User: The target is an HNH nuclease domain-containing protein from Bacillota.

Target sequence: MFDYYHRKWKKKQKHILRLDKYKDRVAAMYGRTEEATTVHHIYPAEEYPEYAWCDWNLISVSQGSHNKLENRKTGELTVLGRQLMDITIPGRDWRNKA

Starting antibody Fv, numbered sequentially along each chain: VH: DVQLQESGPSLVKPSQTLSLTCSVTGDSIRTGRWSWIRKFPGNRLEYMGYVLNQGYTAYNPSLKSRISITRDTSKNQYYLDLNSVTTEDTATYYCANDNKGYWGQGTLVTVSA VL: DIVLTQSPATLSVTPGNSVSLSCRASQSVSSYLHWYQQKSHESPRLLIKAASKLMSGIPSRFSGSGSGTDFTLSINSVETEDFGMYFCQQILTQNRTFGGGTKLEIK

Here is the predicted structure of the unmutated complex.
Amino acid sequence: MFDYYHRKWKKKQKHILRLDKYKDRVAAMYGRTEEATTVHHIYPAEEYPEYAWCDWNLISVSQGSHNKLENRKTGELTVLGRQLMDITIPGRDWRNKA
Amino acid sequence: DVQLQESGPSLVKPSQTLSLTCSVTGDSIRTGRWSWIRKFPGNRLEYMGYVLNQGYTAYNPSLKSRISITRDTSKNQYYLDLNSVTTEDTATYYCANDNKGYWGQGTLVTVSA
Amino acid sequence: DIVLTQSPATLSVTPGNSVSLSCRASQSVSSYLHWYQQKSHESPRLLIKAASKLMSGIPSRFSGSGSGTDFTLSINSVETEDFGMYFCQQILTQNRTFGGGTKLEIK
Repeated sequence: MFDYYHRKWKKKQKHILRLDKYKDRVAAMYGRTEEATTVHHIYPAEEYPEYAWCDWNLISVSQGSHNKLENRKTGELTVLGRQLMDITIPGRDWRNKA
Repeated sequence: DVQLQESGPSLVKPSQTLSLTCSVTGDSIRTGRWSWIRKFPGNRLEYMGYVLNQGYTAYNPSLKSRISITRDTSKNQYYLDLNSVTTEDTATYYCANDNKGYWGQGTLVTVSA
Repeated sequence: DIVLTQSPATLSVTPGNSVSLSCRASQSVSSYLHWYQQKSHESPRLLIKAASKLMSGIPSRFSGSGSGTDFTLSINSVETEDFGMYFCQQILTQNRTFGGGTKLEIK
């Protein structure tokens, strides 16, 4: 499935973290300022591999936010993770809301 | 307990638009990938396209000039319009959520003069 | 588009024997491949998702293997209800193409 350890992915993660200024963009939605340490796939890479590398599908989060979006045992989206996916339009640059 | 049901005409004349409805119960079409897939005589399956969250669509390139997939979330229905049909469009049409394995029963549409 | 080639086109088998059905992709699809069964006058039934994950309610005599370009659906000890068409589908790209199918029939 998706290879989270590939060098290309590690470079992509760094790019997204820099784009988000190393801030947890999910925490920011709730008025909190937290440092991001990883990148979450809004549309899961297992079900939406065609979106796996798209910037609009990648969001910087803390481990705390990541755990709220994705079940650590199954890798499935939580209710909150699905809500984030539900509001995200493929191809739409939500970082640059036009 | 999720059910998909195709409805629409079984006979369409060449050059007309083929229009089908998929009615979904037991799950909401507001999210997820909701597809149209057709099976030609001779058992060849063709993926036609899908509608996704917020009404985003993606289509098979071979059909892109003729196909439209739309939805009405208040009715929990999504639709196929295929323009300018020919006899080569004769097929059984399925609505499906192929990520979840949900398929309608299929509806045979014959394109004939 | 990614072309999927299934072989053989027809496979004749005596119930009780085991078979393997092949699906070969024109380029790597990683593990993004589904297997379906379709019997006469029925809708396709998803057997295996993501190359090897057996769907709930599918008998354990079905299994899937492979990654990249070469995939196999195996049926251990074929039963009479297993006869019909089998299709692979790649799910890596937006245009989620299908293979041409293998007909499994009684010998």

All structures and binding effects discussed here are computed, not measured.

What does heavy Arg33Val + light Ala50Met + light Ile91Trp do?

Advisor: Predicted binding is much weaker, and the variant cannot be placed reliably on the target. In the starting design, our reference, heavy Arg33 forms a salt bridge with target Glu50, hydrogen-bonds to the backbone of target Glu47 and lies against target Tyr48. Valine cannot supply those polar contacts. The larger light-chain residues might also crowd target Met1 and Pro49, so the cause is not isolated.

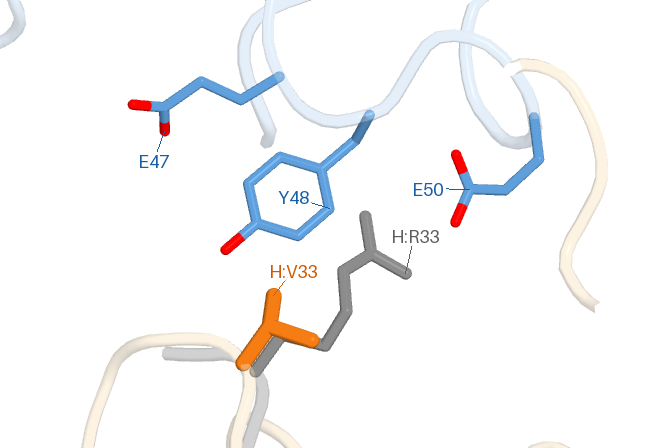
Heavy Arg33Val overlaid on the reference pose near target Glu47, Tyr48 and Glu50, with the old side chain gray, the new one orange and target residues blue. Throughout, dashed lines are the polar contacts of just the one model drawn; only those that persist from model to model count as bonds in the text.

User: What about heavy Gln54Asn + heavy Tyr56Phe?

Advisor: The pair is predicted to be neutral, so the reference stays. Heavy Asn54 keeps the hydrogen bond to the target Asp86 backbone and adds bonds to target Tyr43 and the Thr88 backbone, while heavy Phe56 still rests on target Pro90. Losses nearby may cancel the gains: heavy Arg30 gives up its salt bridge to target Asp86, and heavy Asn53 its bond to target Tyr43.

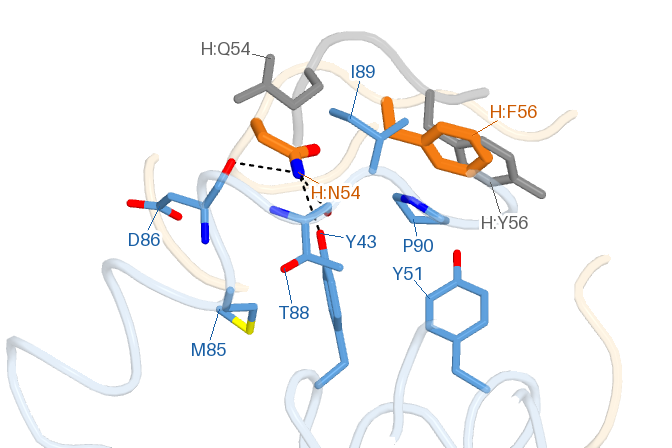
Heavy Gln54Asn + heavy Tyr56Phe with target Tyr43, Asp86, Thr88 and Pro90.

User: How does heavy Tyr56Glu + light Tyr32Lys + light Leu92Ser fare?

Advisor: It comes out far behind in the prediction, with no dependable binding geometry. In the reference, light Tyr32 lies against target Glu46 and Pro49 and hydrogen-bonds to the Ala45 backbone, while heavy Tyr56 covers target Pro90. Aromatic rings fit well against proline, and charged side chains are probably poor substitutes.

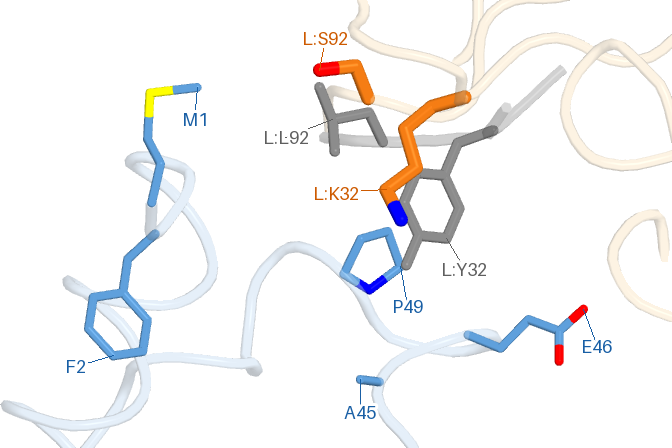
Light Tyr32Lys + light Leu92Ser beside target Ala45, Glu46 and Pro49.

User: And light Tyr32Lys + light Ile91Leu + light Leu92Ile?

Advisor: The modelled interaction gets much weaker, and the pose is again uncertain. Light Ile91 and Leu92 only graze the target around Pro49, and their replacements are conservative. That makes the lost ring of light Tyr32 the likeliest cause, though it is not changed alone.

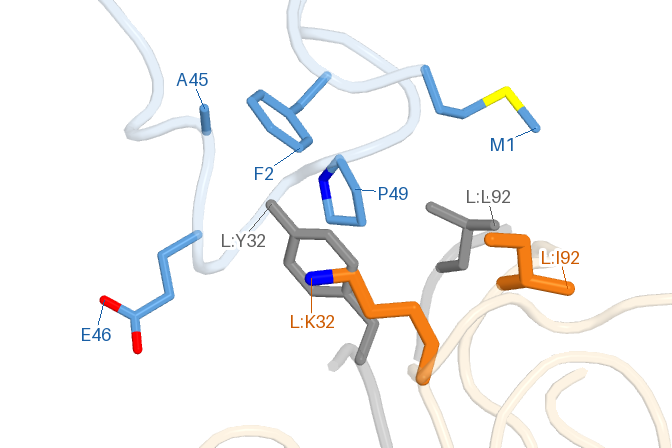
Light Tyr32Lys + light Leu92Ile beside target Ala45, Glu46 and Pro49.

User: What happens with heavy Arg33Val + heavy Leu52Asp + light Tyr32Gln + light Ala50Lys?

Advisor: This is predicted to be strongly deleterious, and no trustworthy complex emerges. Heavy Leu52 normally nestles among target Tyr43, Tyr48, Tyr51 and Pro90, where burying a charged aspartate should be costly. The heavy Arg33 charge and light Tyr32 ring disappear too, leaving several plausible causes.

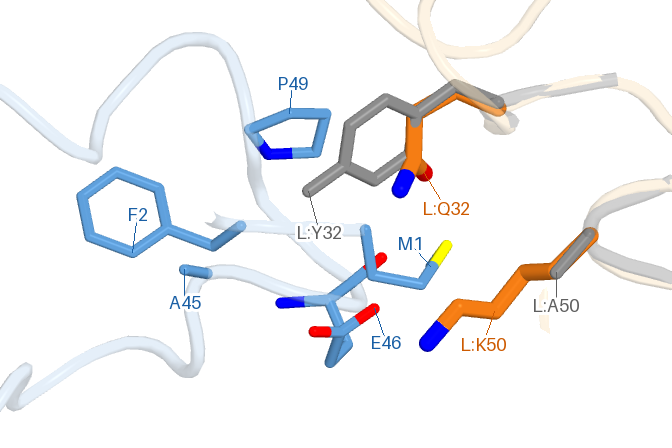
Light Tyr32Gln + light Ala50Lys overlaid on the reference pose near target Met1, Glu46 and Pro49.

User: What is the effect of heavy Arg33Asn + light Gln94Glu?

Advisor: Predicted binding is weaker. Heavy Asn33 makes a backbone hydrogen bond with target Tyr48 but loses arginine's salt bridge to target Glu50. Light Arg96 picks up a salt bridge to that glutamate, and light Glu94 gains a hydrogen bond to target Tyr51. These gains apparently do not make up for the missing arginine.

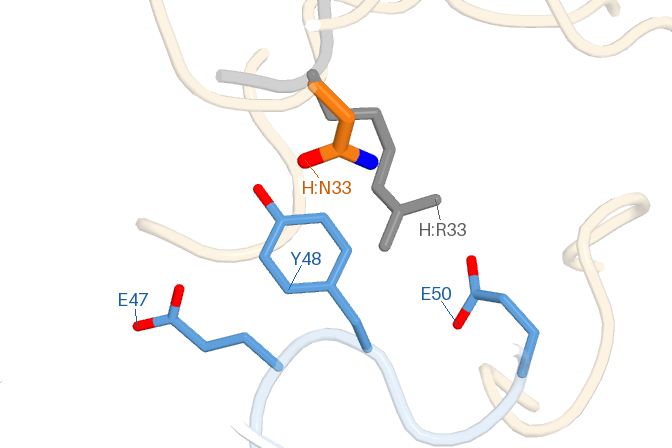
Heavy Arg33Asn with target Glu47, Tyr48 and Glu50.

User: How about heavy Arg30Thr + heavy Tyr50Gly + heavy Gln54Met?

Advisor: The variant falls far behind in the prediction and has no settled pose. It removes the groups through which heavy Arg30 and Gln54 bond to target Asp86, and heavy Tyr50 to target Tyr51. Glycine may also leave a cavity where the ring sits.

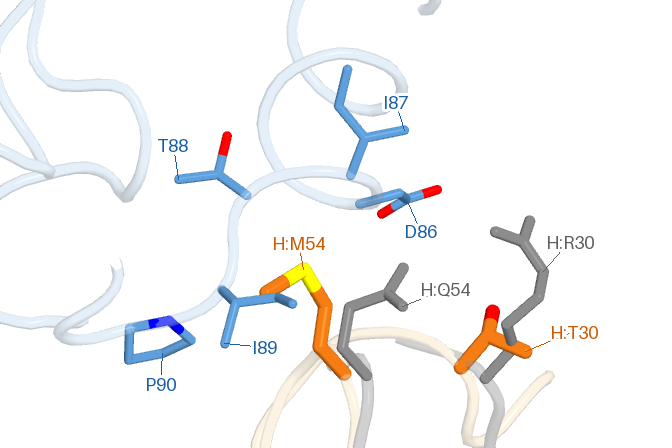
Heavy Gln54Met + heavy Arg30Thr overlaid on the reference pose near target Asp86 and Ile89.

User: What does heavy Arg33Val + heavy Leu52Ile + light Leu92Phe give?

Advisor: A much weaker modelled interaction, too uncertain in geometry to show new contacts. Valine again removes the charge facing target Glu50. Isoleucine branches closer to the backbone than leucine and may fit the target's tyrosines less well, while phenylalanine adds bulk near target Pro49.

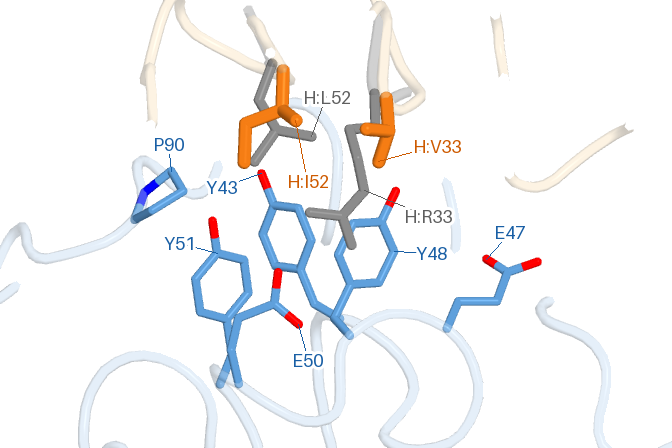
Heavy Leu52Ile + heavy Arg33Val overlaid on the reference pose near target Tyr43, Tyr48, Glu50 and Tyr51.

User: And heavy Asn99Met + light Tyr32Val?

Advisor: Predicted binding is far weaker, without a reliable pose. Heavy Asn99 only brushes target Glu47 in the reference, whereas light Tyr32 spans target Ala45, Glu46 and Pro49. Valine is probably too short to cover that surface, although methionine beside an acidic residue could contribute.

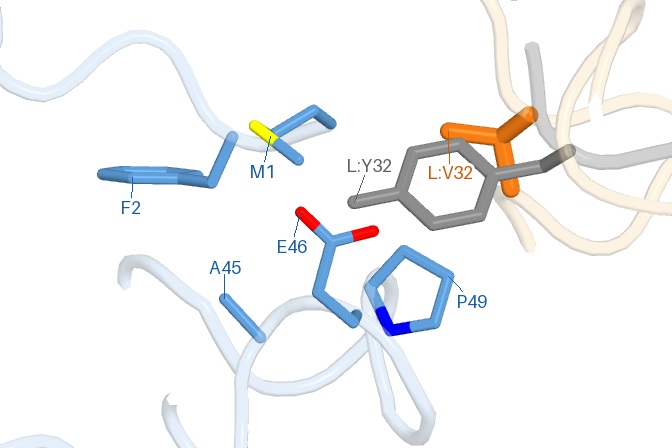
Light Tyr32Val beside target Ala45, Glu46 and Pro49.

User: What about heavy Arg30Tyr + heavy Asn53Trp + heavy Gln54Lys?

Advisor: These mutations are predicted to be highly deleterious, leaving the placement unresolved. All three original residues contact target Asp86, and heavy Asn53 also hydrogen-bonds to target Tyr43 and the Met85 backbone. Tryptophan may be too large for a loop that approaches the target so closely.

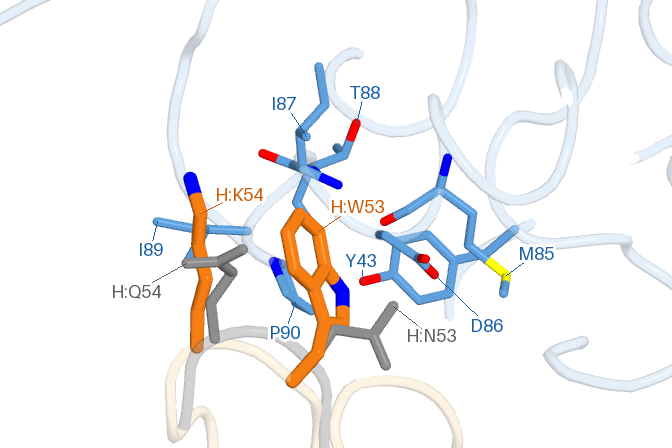
Heavy Asn53Trp + heavy Gln54Lys overlaid on the reference pose near target Tyr43, Met85 and Asp86.

User: How does heavy Thr31Leu + heavy Tyr56Met + light Tyr32Lys compare?

Advisor: It comes out far behind in the prediction, with no convincing complex. The rings against target Pro49 and Pro90 are both gone, and a nonpolar leucine replaces the threonine beside target Asp86. Every variant carrying light Lys32 has fared badly, suggesting that a positive charge near target Glu46 cannot replace aromatic packing.

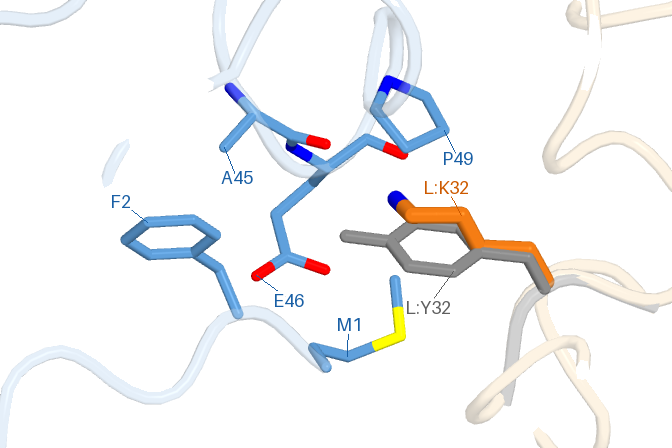
Light Tyr32Lys overlaid on the reference pose near target Ala45, Glu46 and Pro49.

User: What happens with heavy Thr31Lys + heavy Tyr56Phe?

Advisor: The modelled interaction gets weaker. Heavy Lys31 forms a salt bridge with target Asp86, but heavy Arg30 loses its own, and the lysine sits close to positively charged target Arg82. Heavy Phe56 keeps its contact with target Pro90, so charge repulsion is the more plausible explanation.

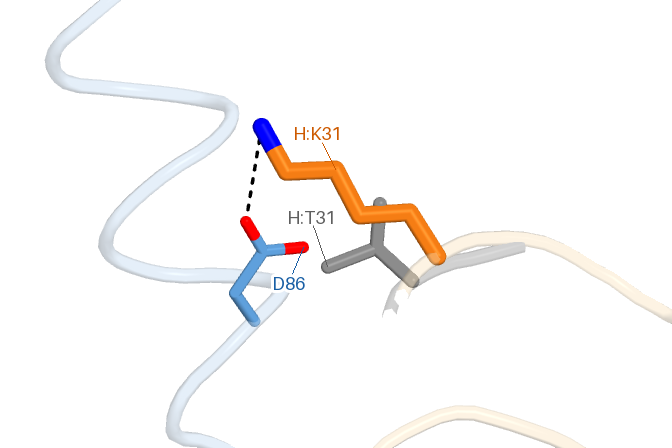
Heavy Thr31Lys with target Asp86.

User: And heavy Leu52Arg + heavy Asn53His?

Advisor: Predicted binding is much weaker, and the antibody finds no well-defined position. Arginine would bring a long, charged side chain into the target's tyrosine and proline cluster, and histidine adds bulk beside target Tyr43 and Met85. Either could spoil the fit.

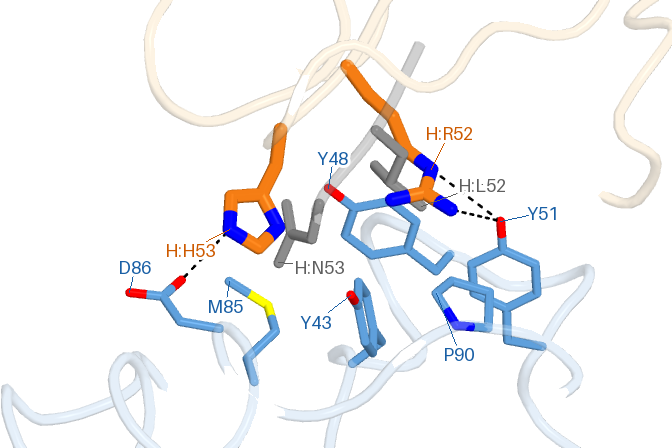
Heavy Leu52Arg + heavy Asn53His among target Tyr43, Tyr48, Tyr51, Met85 and Pro90.

User: What does heavy Arg30His + heavy Arg33Tyr + light Tyr32Ile do?

Advisor: It is predicted to be strongly deleterious, with no credible pose. The arginines that pair with target Asp86 and Glu50 vanish along with the ring over target Pro49, probably costing both charge complementarity and packing.

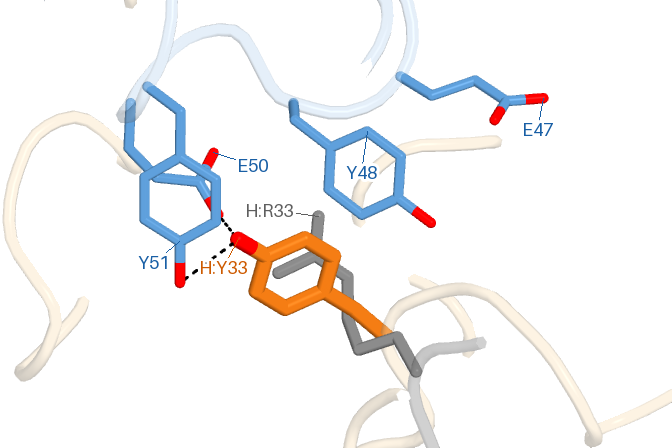
Heavy Arg33Tyr with target Glu47, Tyr48, Glu50 and Tyr51.

User: How about heavy Thr31Ser + heavy Tyr50Phe + light Gln94Glu?

Advisor: This variant comes out far ahead in the prediction and becomes the reference. Heavy Ser31 hydrogen-bonds to target Asp86, which threonine only leans against. Heavy Phe50 lacks the hydroxyl that bonds to target Tyr51, but light Glu94 now bonds to that tyrosine, a good partner for a carboxylate. Light Ile91 also settles against target Pro49, and light Arg96 reaches the target Glu47 backbone.

In exchange, heavy Arg30 loses its salt bridge, and heavy Arg33 its contacts with target Glu47 and Tyr48. The new hydrogen bonds may drive the gain, but no single mutation can be credited.

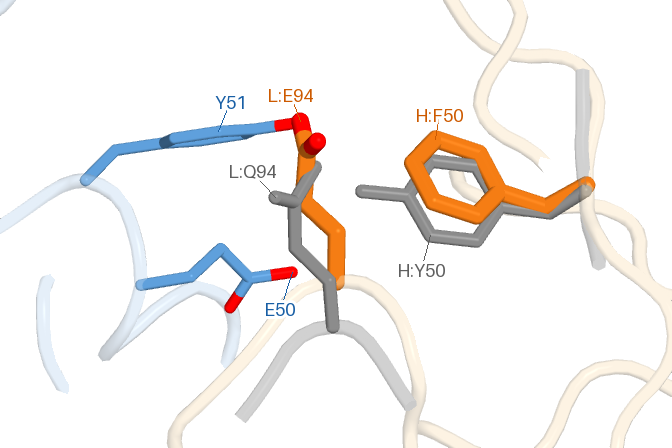
Light Gln94Glu + heavy Tyr50Phe with target Glu50 and Tyr51.

User: What is the effect of heavy Asn53Gly + light Leu92Thr?

Advisor: Predicted binding is stronger, and both mutations join the reference. The contacts do not readily explain it. Heavy Gly53 makes no lasting contact, light Thr92 loses the backbone hydrogen bond that leucine makes with target Glu50, and heavy Leu52 lets go of target Tyr48 and Tyr51. Heavy Gln54 does trade its bond to the target Asp86 backbone for bonds to Tyr43 and the Thr88 backbone, so glycine may let the loop sit more comfortably.

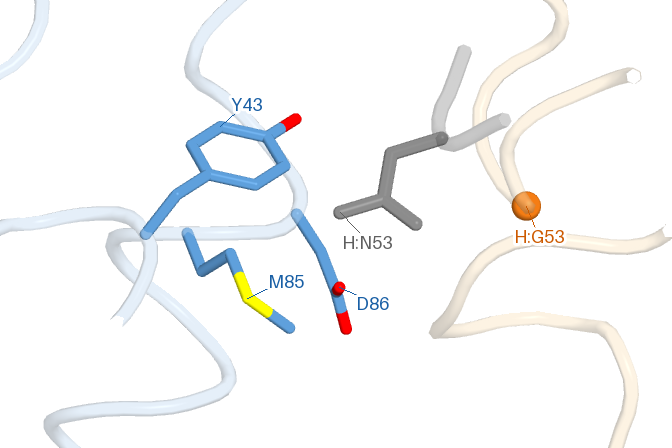
Heavy Asn53Gly near target Tyr43, Met85 and Asp86.

User: And heavy Phe50Tyr + heavy Gln54Asn + light Thr92Ser + light Asn95Pro?

Advisor: The modelled interaction gets stronger, making this the reference. Restored heavy Tyr50 bonds to target Tyr51 again, while light Glu94 leaves that residue and lies near target Glu50 despite their like charges. Heavy Asn54 keeps glutamine's hydrogen bonds, adds one to the target Asp86 backbone and touches target Ile89. Heavy Lys100 gains packing against target Glu47.

Light Ser92 only skims the target, and light Pro95 has no stable contact, though it may stiffen its loop. Heavy Gln54Asn also appears in the neutral variant, so any benefit may depend on its neighbours.

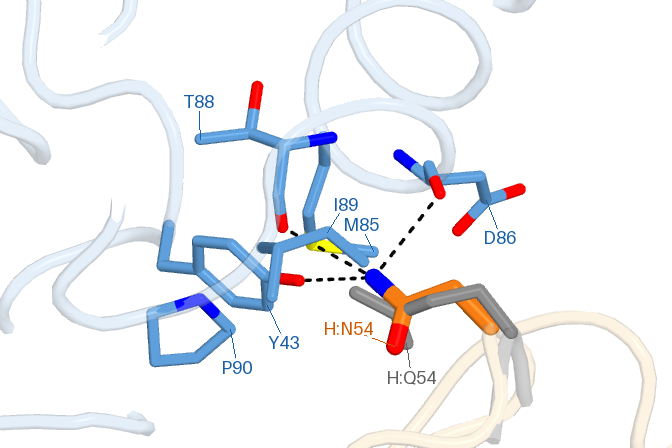
Heavy Gln54Asn with target Tyr43, Asp86, Thr88 and Ile89.

User: What about heavy Ser31Asn + heavy Asn99Ser?

Advisor: Predicted binding is much weaker, so the reference stays. Heavy Asn31 hydrogen-bonds to target Arg82 instead of Asp86. In the reference, heavy Asn99 rests on target Glu47 and bonds to its backbone, but the shorter serine hardly reaches it. Packing is also lost between heavy Lys100 and target Glu47, and between heavy Asn54 and target Ile89. Either mutation could be responsible.

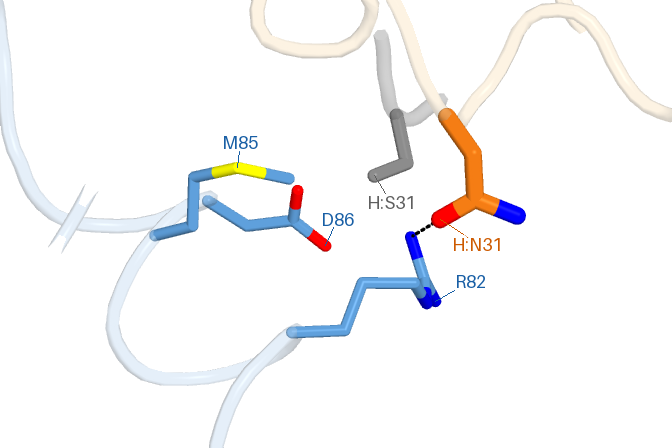
Heavy Ser31Asn with target Arg82, Met85 and Asp86.

User: Which design is best overall, and what does this target want from a binder?

Advisor: The best carries heavy Thr31Ser + heavy Asn53Gly + heavy Gln54Asn + light Leu92Ser + light Gln94Glu + light Asn95Pro. It comes out far ahead of the start in the prediction, with a confidently modelled interface.

Its sequence: VH: DVQLQESGPSLVKPSQTLSLTCSVTGDSIRSGRWSWIRKFPGNRLEYMGYVLGNGYTAYNPSLKSRISITRDTSKNQYYLDLNSVTTEDTATYYCANDNKGYWGQGTLVTVSA VL: DIVLTQSPATLSVTPGNSVSLSCRASQSVSSYLHWYQQKSHESPRLLIKAASKLMSGIPSRFSGSGSGTDFTLSINSVETEDFGMYFCQQISTEPRTFGGGTKLEIK

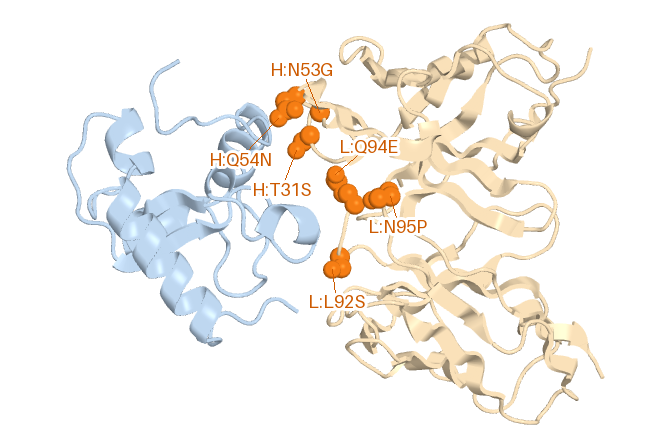
The whole final complex, with the target pale blue, the binder pale orange and side chains that differ from the start as orange spheres.

The predictions favor positive and polar side chains facing target Glu47 and Glu50. Heavy Arg33 and light Arg96 pair with target Glu50, heavy Lys100 pairs with target Glu47, and heavy Asn99 bonds to that residue's backbone.

For the target's prolines and tyrosines, they favor aromatic or hydrophobic partners: light Tyr32 and Ile91 on target Pro49, heavy Leu52 on target Tyr43 and Pro90, and a ring at heavy position 56. Target Tyr51 takes a hydrogen bond, supplied here by heavy Tyr50. Around target Asp86, compact residues do best, with heavy Ser31 and Asn54 making hydrogen bonds and glycine at heavy position 53.

The predictions argue against replacing heavy Arg33, heavy Asn99 or light Tyr32, putting charge at heavy position 52, or enlarging heavy positions 31 and 53. All these preferences are inferred from mutations made in combination.